# Reading the interface between a minibinder and MED15

An arginine stands in the middle of our site, offering its charged tip to a binder aspartate and its long stem to hydrophobic side chains. It belongs to our target, Mediator of RNA polymerase II transcription subunit 15, or MED15.

Here is the target: MDVSGQETDWRSAAFRQKLVSQIEDAMRKAGVAHSKSSKDMESHVFLKAKTRDEYLSLVARLIIHFRDIHNKKSQASVSGKSSF

And here is the starting binder, 92 residues long: DNEDDNLVLLVQSILEDPDVDKHIEEFKKIPDGDEKAKDKHIDKMAKSFLKSIGPEKASKFDKARLKNILRIIAEDFKSGGFIRDFLADFFN

Backbone model:
Amino acid sequence: MDVSGQETDWRSAAFRQKLVSQIEDAMRKAGVAHSKSSKDMESHVFLKAKTRDEYLSLVARLIIHFRDIHNKKSQASVSGKSSF
Amino acid sequence: DNEDDNLVLLVQSILEDPDVDKHIEEFKKIPDGDEKAKDKHIDKMAKSFLKSIGPEKASKFDKARLKNILRIIAEDFKSGGFIRDFLADFFN
Repeated sequence: MDVSGQETDWRSAAFRQKLVSQIEDAMRKAGVAHSKSSKDMESHVFLKAKTRDEYLSLVARLIIHFRDIHNKKSQASVSGKSSF
Repeated sequence: DNEDDNLVLLVQSILEDPDVDKHIEEFKKIPDGDEKAKDKHIDKMAKSFLKSIGPEKASKFDKARLKNILRIIAEDFKSGGFIRDFLADFFN
């Protein structure tokens, strides 16, 4: 255990909240933010990640997922794809 | 704190890169056992990213850290890994 009971830079509440806000924005654009909490989603990533780089990578991966959902909805609306 | 702000900027910059989806799709085509091809592709992906954001932003990022982050993202997309399984469970 590194410094028990003490805050680290990437585990700080302030830093994590910045990333929670980015996840929430992406979820809102994808139309899913109302059903689930961005804070809960960030918490699952935080618990999974073993390093700062992994944490940031998985947060970015989540946001790309939601932006792909948003882009697919926009693409379908513009292109008129009715089947998929 | 300066490093923290740079990391938030990094995440934002990756999300704004118009080529990131293309590079991920190309990475998915690389055979799982071909570590040399994967490394070469991640190096290409990192160079493309740094070029697209411009020299001022690029100077704020450690290239080795960027490559590690891009590798984790690309591998998770390729394998359907933790995030895919998590999302299926989380929204169900």

Every structure and binding outcome we discuss is computed, not measured.

That arginine is Arg61, and three binder helices cover the surface around it. Helix 1 runs from the target's Phe15 past Leu56 and Ala60 to Arg67. Helix 5 follows the target from Asp53 to Ile64, and helix 6 lies across its Met41, His44 and Leu62. Each trial makes one substitution in the parent, meaning the best design so far, and is judged against it.

## The contacts of helices 1, 5 and 6

Trial 1 changes the binder's Leu15 to Thr, and the result is a large predicted gain. In helix 1, the leucine rests against the target's Ile63, Ile64 and Arg67. Threonine keeps both isoleucines, adds Ala60 and makes a backbone hydrogen bond with Arg67. Elsewhere, binder Val8, Val11 and Val20 pick up the target's Gln22, Leu19 and Ile64, respectively, while binder Phe91 loses Met41. A reasonable inference is that the shorter side chain lets the helix settle closer, with a methyl group still available for the hydrophobic surface. This design becomes the parent.

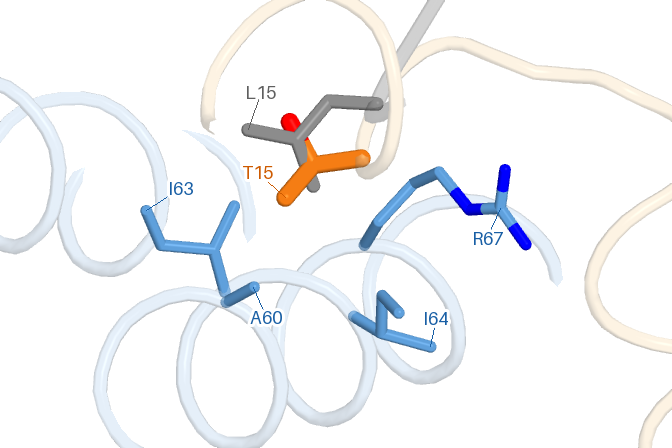
Leu15 to Thr, with the old side chain in gray, the new one in orange, and the target's Ala60, Ile63, Ile64 and Arg67 in blue. The close-ups each come from a single predicted structure, whose polar contacts are dashed; the description keeps to bonds found in a majority of the models.

In trial 2 we take Arg65 to His, and by the model the design is about as likely to bind as its parent. This helix 5 arginine forms a salt bridge with the target's Asp53, but also sits near the positive Arg52. Histidine replaces that arrangement with a hydrogen bond to Asp53. Giving up an attraction and a repulsion together may come out even, and Arg65 stays.

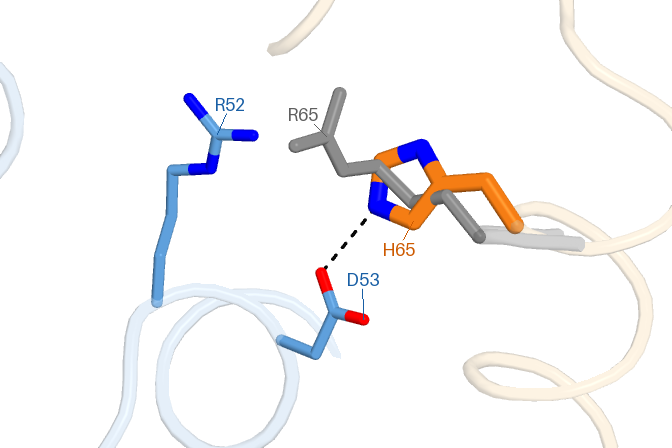
Arg65 to His, beside the target's Arg52 and Asp53.

Trial 3, Leu87 to Glu in helix 6, brings no clear predicted change. The leucine lies against the target's Leu62 and His65, whereas glutamate hydrogen-bonds to His65 and lets go of Leu62. The polar contact perhaps makes up for the lost hydrophobic one. We keep the leucine.

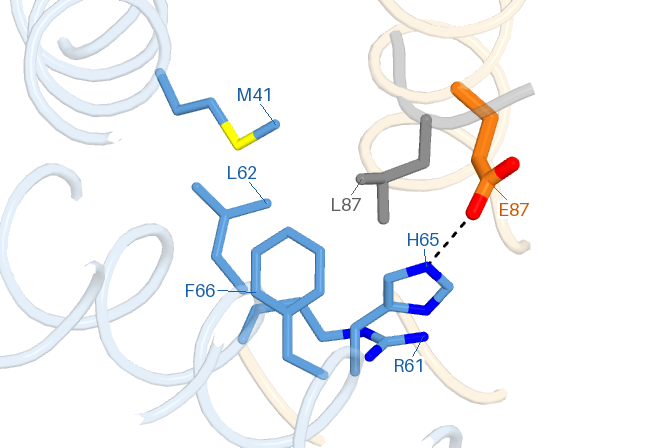
Leu87 to Glu, with the target's Leu62, His65 and Phe66.

## Helix 2 at the edge of the site

Changing Asp21 to Asn in trial 4 leaves predicted binding about level. The binder's aspartate has mixed company, a salt bridge to the target's Arg67 and a like charge nearby in Asp68. Neutral asparagine gives up the bridge and hydrogen-bonds to Asp68, which looks like a fair exchange. The parent stands.

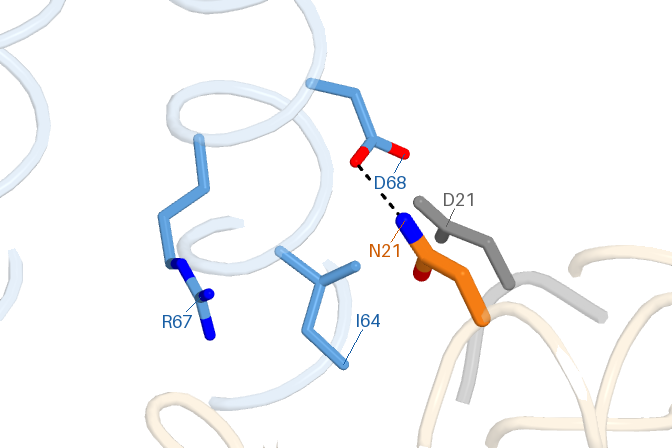
Asp21 to Asn, near the target's Ile64, Arg67 and Asp68.

Trial 5 takes Asp21 to Met, with neither a gain nor a loss predicted. Methionine trades the charged interactions for contact with the target's Ile64 and Asp68, and binder Thr15 loses its backbone hydrogen bond with Arg67. Since an acid, an amide and a hydrophobic chain fare alike, this position seems permissive. Asp21 remains.

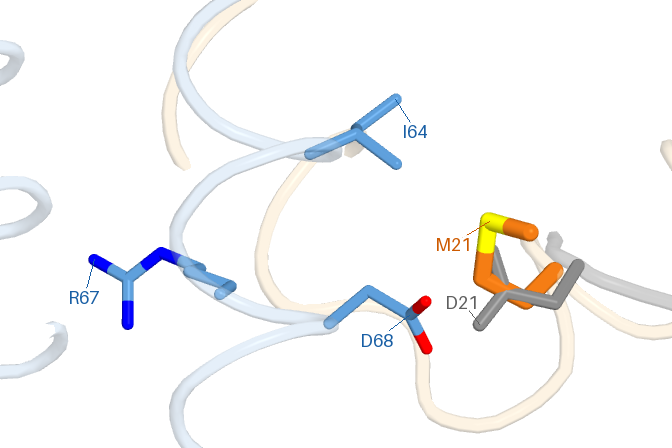
Asp21 to Met, with the target's Ile64, Arg67 and Asp68.

## The side chains of helices 5 and 6

With Arg65 to Lys, trial 6 is no more or less likely to bind, by the model. Lysine keeps a positive charge near the target's Arg52 and loses the salt bridge to Asp53. You might expect that to cost something, so the bridge may be worth little here, or new contacts elsewhere, such as binder Ile72 against Asp53, may compensate. Lysine is not carried forward.

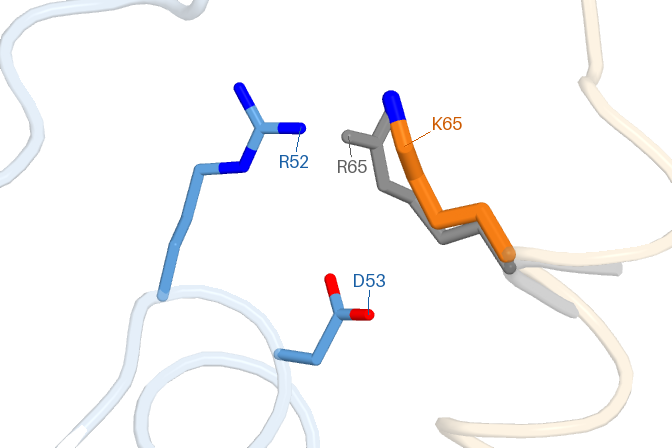
Arg65 to Lys, alongside the target's Arg52 and Asp53.

Trial 7 turns Ile83 to Trp, and the prediction hardly moves. From helix 6, isoleucine touches the target's Leu58, Arg61 and Leu62. Tryptophan keeps the last two and reaches His65 in place of Leu58. There appears to be room for a large ring but no reward for it, so the parent is unchanged.

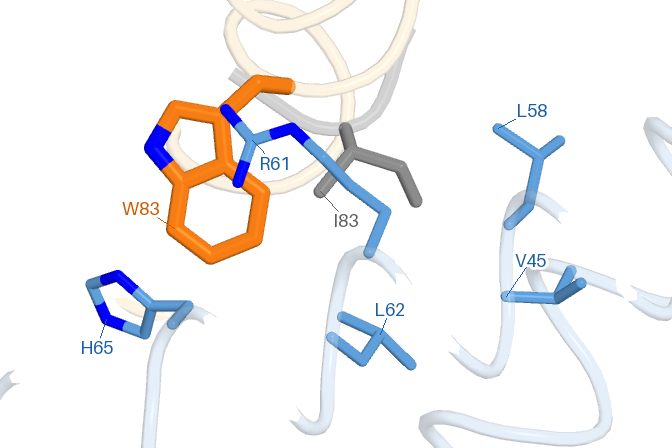
Ile83 to Trp, among the target's Leu58, Arg61, Leu62 and His65.

Phe82 to Glu, in trial 8, comes out about even in the model. The binder's ring covers the target's His44, Val45 and Lys48. Glutamate holds only Lys48, but now with a salt bridge. A lysine offers both a hydrocarbon stem and a charged tip, which may explain why such different partners serve. We stay with phenylalanine.

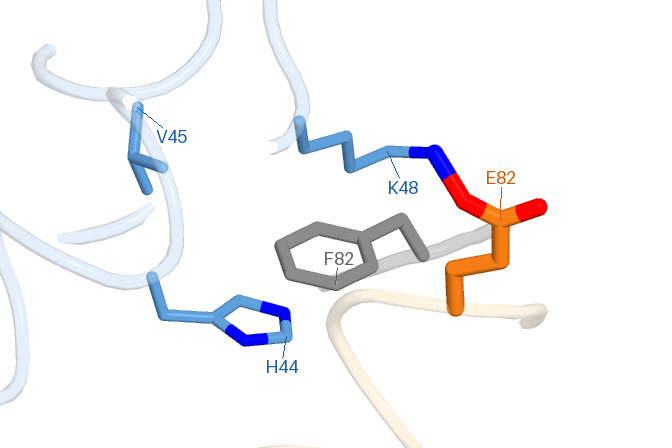
Phe82 to Glu, facing the target's His44, Val45 and Lys48.

Trial 9 is Ile83 to Met, and predicted binding is much the same. Methionine meets the target's Leu58, Arg61 and Leu62 just as isoleucine does. A flexible hydrophobic chain apparently does the job of a branched one, and Ile83 is retained.

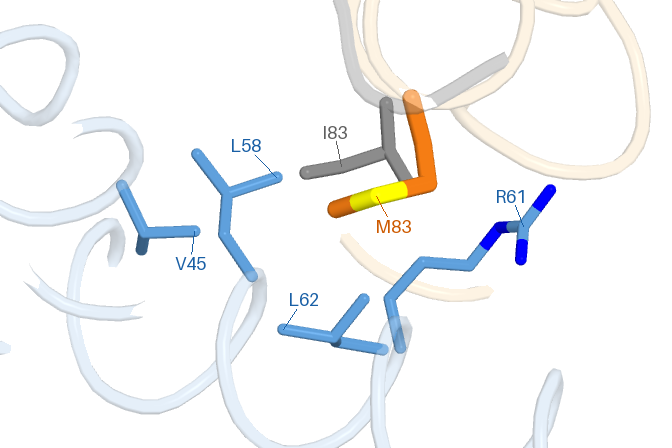
Ile83 to Met, against the target's Leu58, Arg61 and Leu62.

In trial 10, Phe82 to Ile makes no appreciable difference to the prediction. The smaller side chain keeps the target's Lys48 and loses His44 and Val45. Taken with the glutamate result, this suggests that the ring's wider reach is dispensable. The parent carries on as it is.

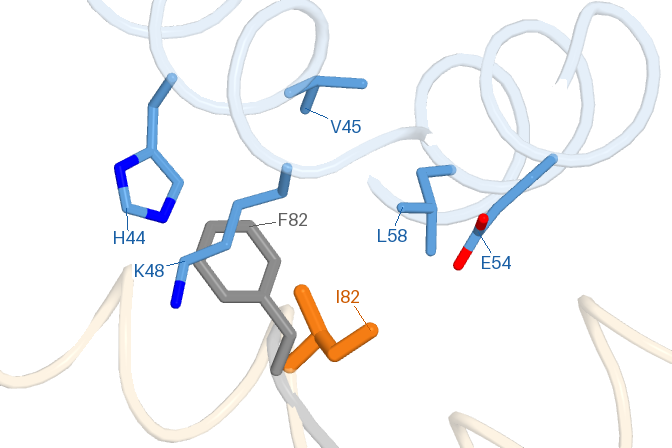
Phe82 to Ile, with the target's His44, Val45, Lys48 and Leu58.

## Along the target helix from Arg52 to Arg67

Trial 11 changes Thr15 to Glu and gives a predicted loss. Glutamate preserves contact with the target's Ile63 and the backbone hydrogen bond with Arg67, but loses Ala60 and Ile64. Although that arginine is close, no salt bridge appears. With leucine also behind threonine, the likely lesson is that this largely hydrophobic spot suits a compact, uncharged residue. Thr15 stays.

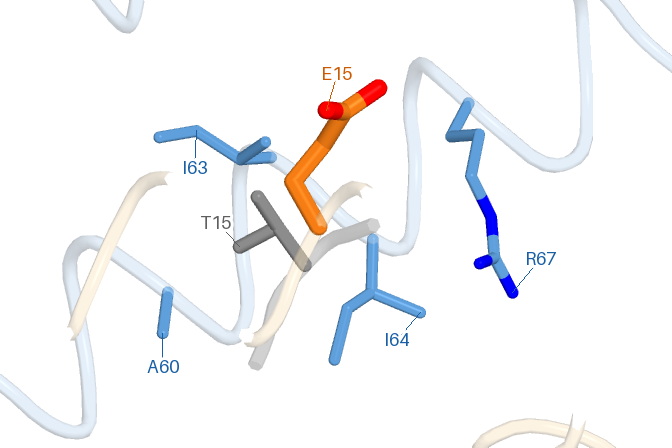
Thr15 to Glu, beside the target's Ala60, Ile63, Ile64 and Arg67.

Trial 12 changes Arg65 to Ser, and the design is more likely to bind, by the model. Where arginine pairs with the target's Asp53 while bringing a like charge close to Arg52, serine hydrogen-bonds to both. A hydroxyl can donate and accept, which suits neighbors of opposite charge. Removing the positive charge is probably not the whole story, since the mostly neutral histidine brings no gain. Of the residues tried here, only serine bonds to Arg52. Ser65 joins Thr15 in the new parent.

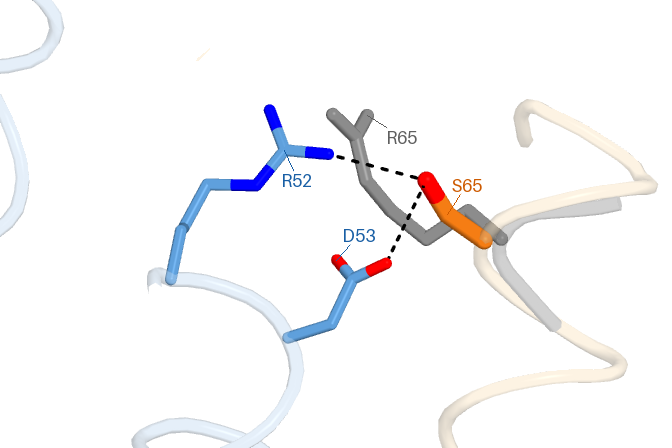
Arg65 to Ser, with the target's Arg52 and Asp53.

For trial 13, Asp76 to Leu, the predicted outcome is a draw. This is the helix 5 aspartate that forms a salt bridge with the target's central Arg61. Leucine cannot pair with the charge, but it still lies along Arg61 and adds the target's Leu58. Hydrophobic contact plausibly stands in for the bridge. We keep Asp76.

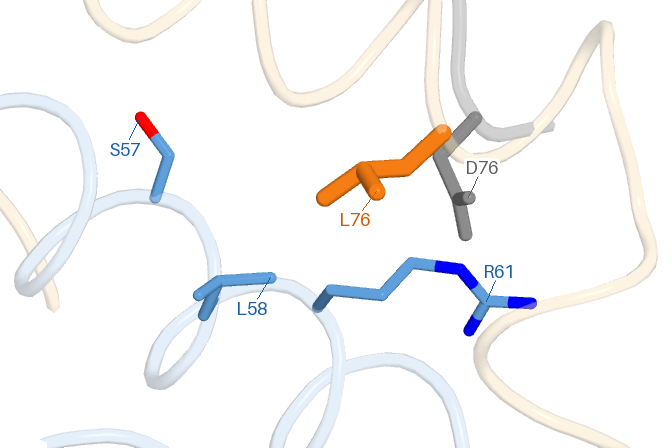
Asp76 to Leu, near the target's Ser57, Leu58 and Arg61.

## The two ends of the binder

Trial 14 takes Asp89 to Tyr, for a predicted gain. Near the end of helix 6, the aspartate has no lasting contact with the target, whereas tyrosine reaches its His44. Binder Phe82 also picks up the target's Val45, and binder Phe91 its Phe66. An aromatic ring is a good partner for histidine, and it may both widen the interface and help seat the helix. Tyr89 is carried forward with Thr15 and Ser65.

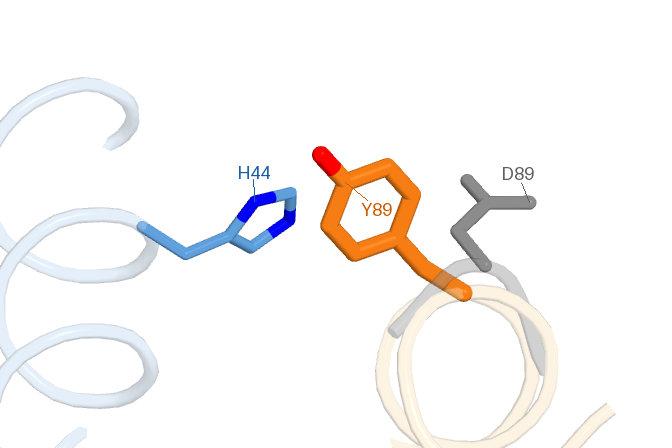
Asp89 to Tyr, beside the target's His44.

Trial 15 takes Glu3 to Tyr, with essentially no predicted effect. At the start of helix 1, glutamate only grazes the target's Arg52 in this parent, and tyrosine merely brushes Gln6. Neither is much engaged, so an added ring presumably helps only where it has a surface to lie on. Glu3 remains.

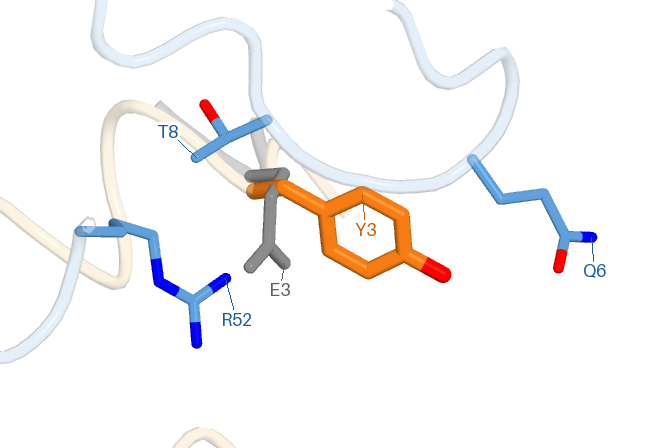
Glu3 to Tyr, with the target's Gln6, Thr8 and Arg52.

## The surfaces around the target's Met41 and Ala60

In trial 16, Phe86 to Tyr makes the design less likely to bind, by the model. This helix 6 phenylalanine sits among the target's Met41, His44 and Leu62. Tyrosine keeps the first two but loses Leu62, and the neighboring binder residues rearrange their contacts. The only chemical difference is a hydroxyl, so we can infer that the site lacks either room or a polar partner for it. The parent keeps Phe86.

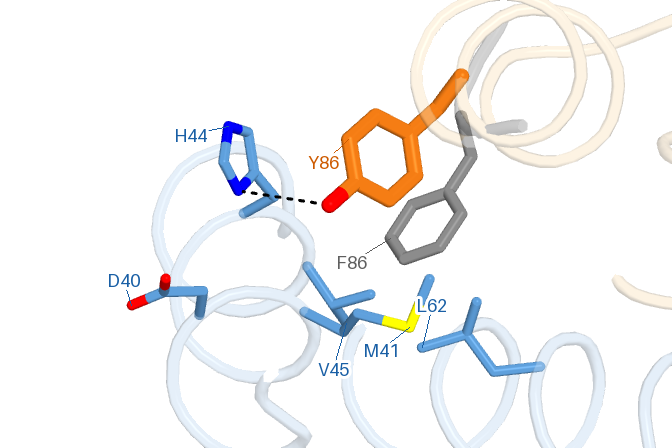
Phe86 to Tyr, among the target's Met41, His44, Val45 and Leu62.

Ile73 to Ser, in trial 17, is a predicted loss. From helix 5, isoleucine fits against the target's Ser57 and Ala60, while serine only skims those residues and Arg61. Because serine and alanine on the target are so small, the binder probably has to supply the bulk that closes the gap. Ile73 is retained.

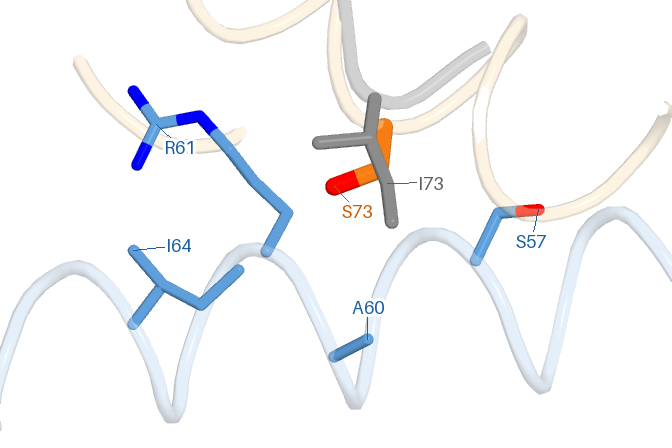
Ile73 to Ser, opposite the target's Ser57, Ala60, Arg61 and Ile64.

Trial 18 turns Val11 to Ser, and the model finds binding less likely. Valine, in helix 1, nestles among the target's Leu19, Leu56 and Ala60, and serine makes only glancing contact with them. Farther off, binder Val8 leaves the target's Gln22, and binder Ser65 loses its hydrogen bonds to Arg52 and Asp53. A small polar residue seems to leave this hydrophobic patch underfilled, and may unsettle other parts of the interface too. We keep the valine.

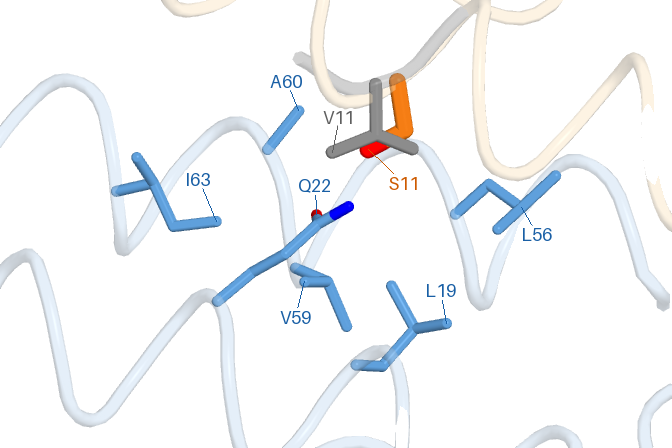
Val11 to Ser, with the target's Leu19, Gln22, Leu56 and Ala60.

With Phe90 to Gln, trial 19 produces a predicted loss. The helix 6 ring spans the target's Asp40, Met41 and His44. Glutamine retains Met41 and the backbone hydrogen bond with Lys36, but gives up Asp40 and His44. A slender polar chain apparently cannot replace the broad face of the ring, and Phe90 stays.

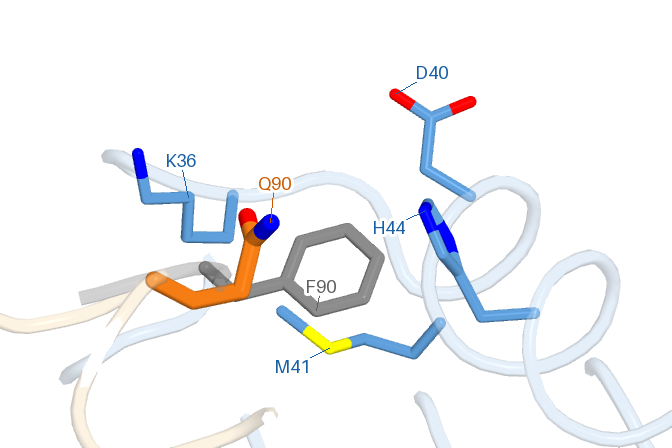
Phe90 to Gln, near the target's Lys36, Asp40, Met41 and His44.

## The interface as a whole

The best design overall carries Leu15 to Thr, Arg65 to Ser and Asp89 to Tyr. By the model, it is far more likely to bind than the starting design, and its interface is predicted with confidence.

Its sequence is: DNEDDNLVLLVQSITEDPDVDKHIEEFKKIPDGDEKAKDKHIDKMAKSFLKSIGPEKASKFDKASLKNILRIIAEDFKSGGFIRDFLAYFFN

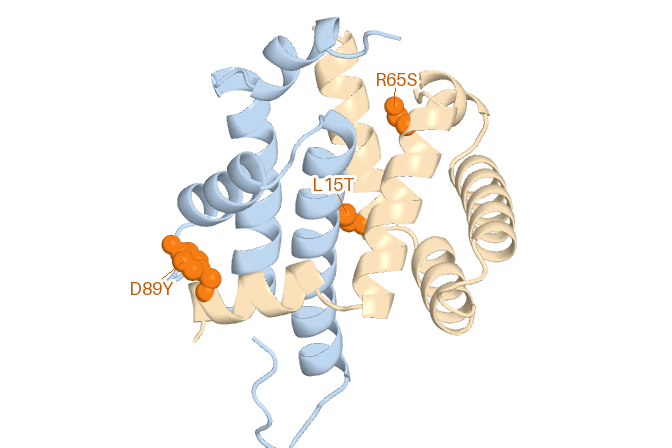
The whole final complex, with the target in pale blue, the binder in pale orange and the side chains that differ from the start as orange spheres.

So what does this target want from a binder? The predictions favor a well-filled hydrophobic center. Branched side chains at binder positions 11 and 73 cover the target around Ala60, and phenylalanines at 86 and 90 cover its Met41 and His44. Avoid serine at 11 or 73, glutamine at 90, and even the extra hydroxyl of tyrosine at 86.

Binder positions 3, 21, 76, 82, 83 and 87 look more forgiving, at least for the single substitutions we have seen. Adding a salt bridge at 82, or giving one up at 21 or 76, leaves predicted binding about where it is, so charge pairing alone is a poor guide here.

The predicted gains come from matching a side chain to its immediate surroundings. At binder position 15, the model strongly prefers compact threonine to leucine against the target's Ala60, Ile63 and Ile64, and it disfavors glutamate as well. At 65, it favors a small, neutral serine that hydrogen-bonds to the target's Arg52 and Asp53 together, over a long positive side chain. And at 89, it favors a tyrosine ring that reaches the target's His44.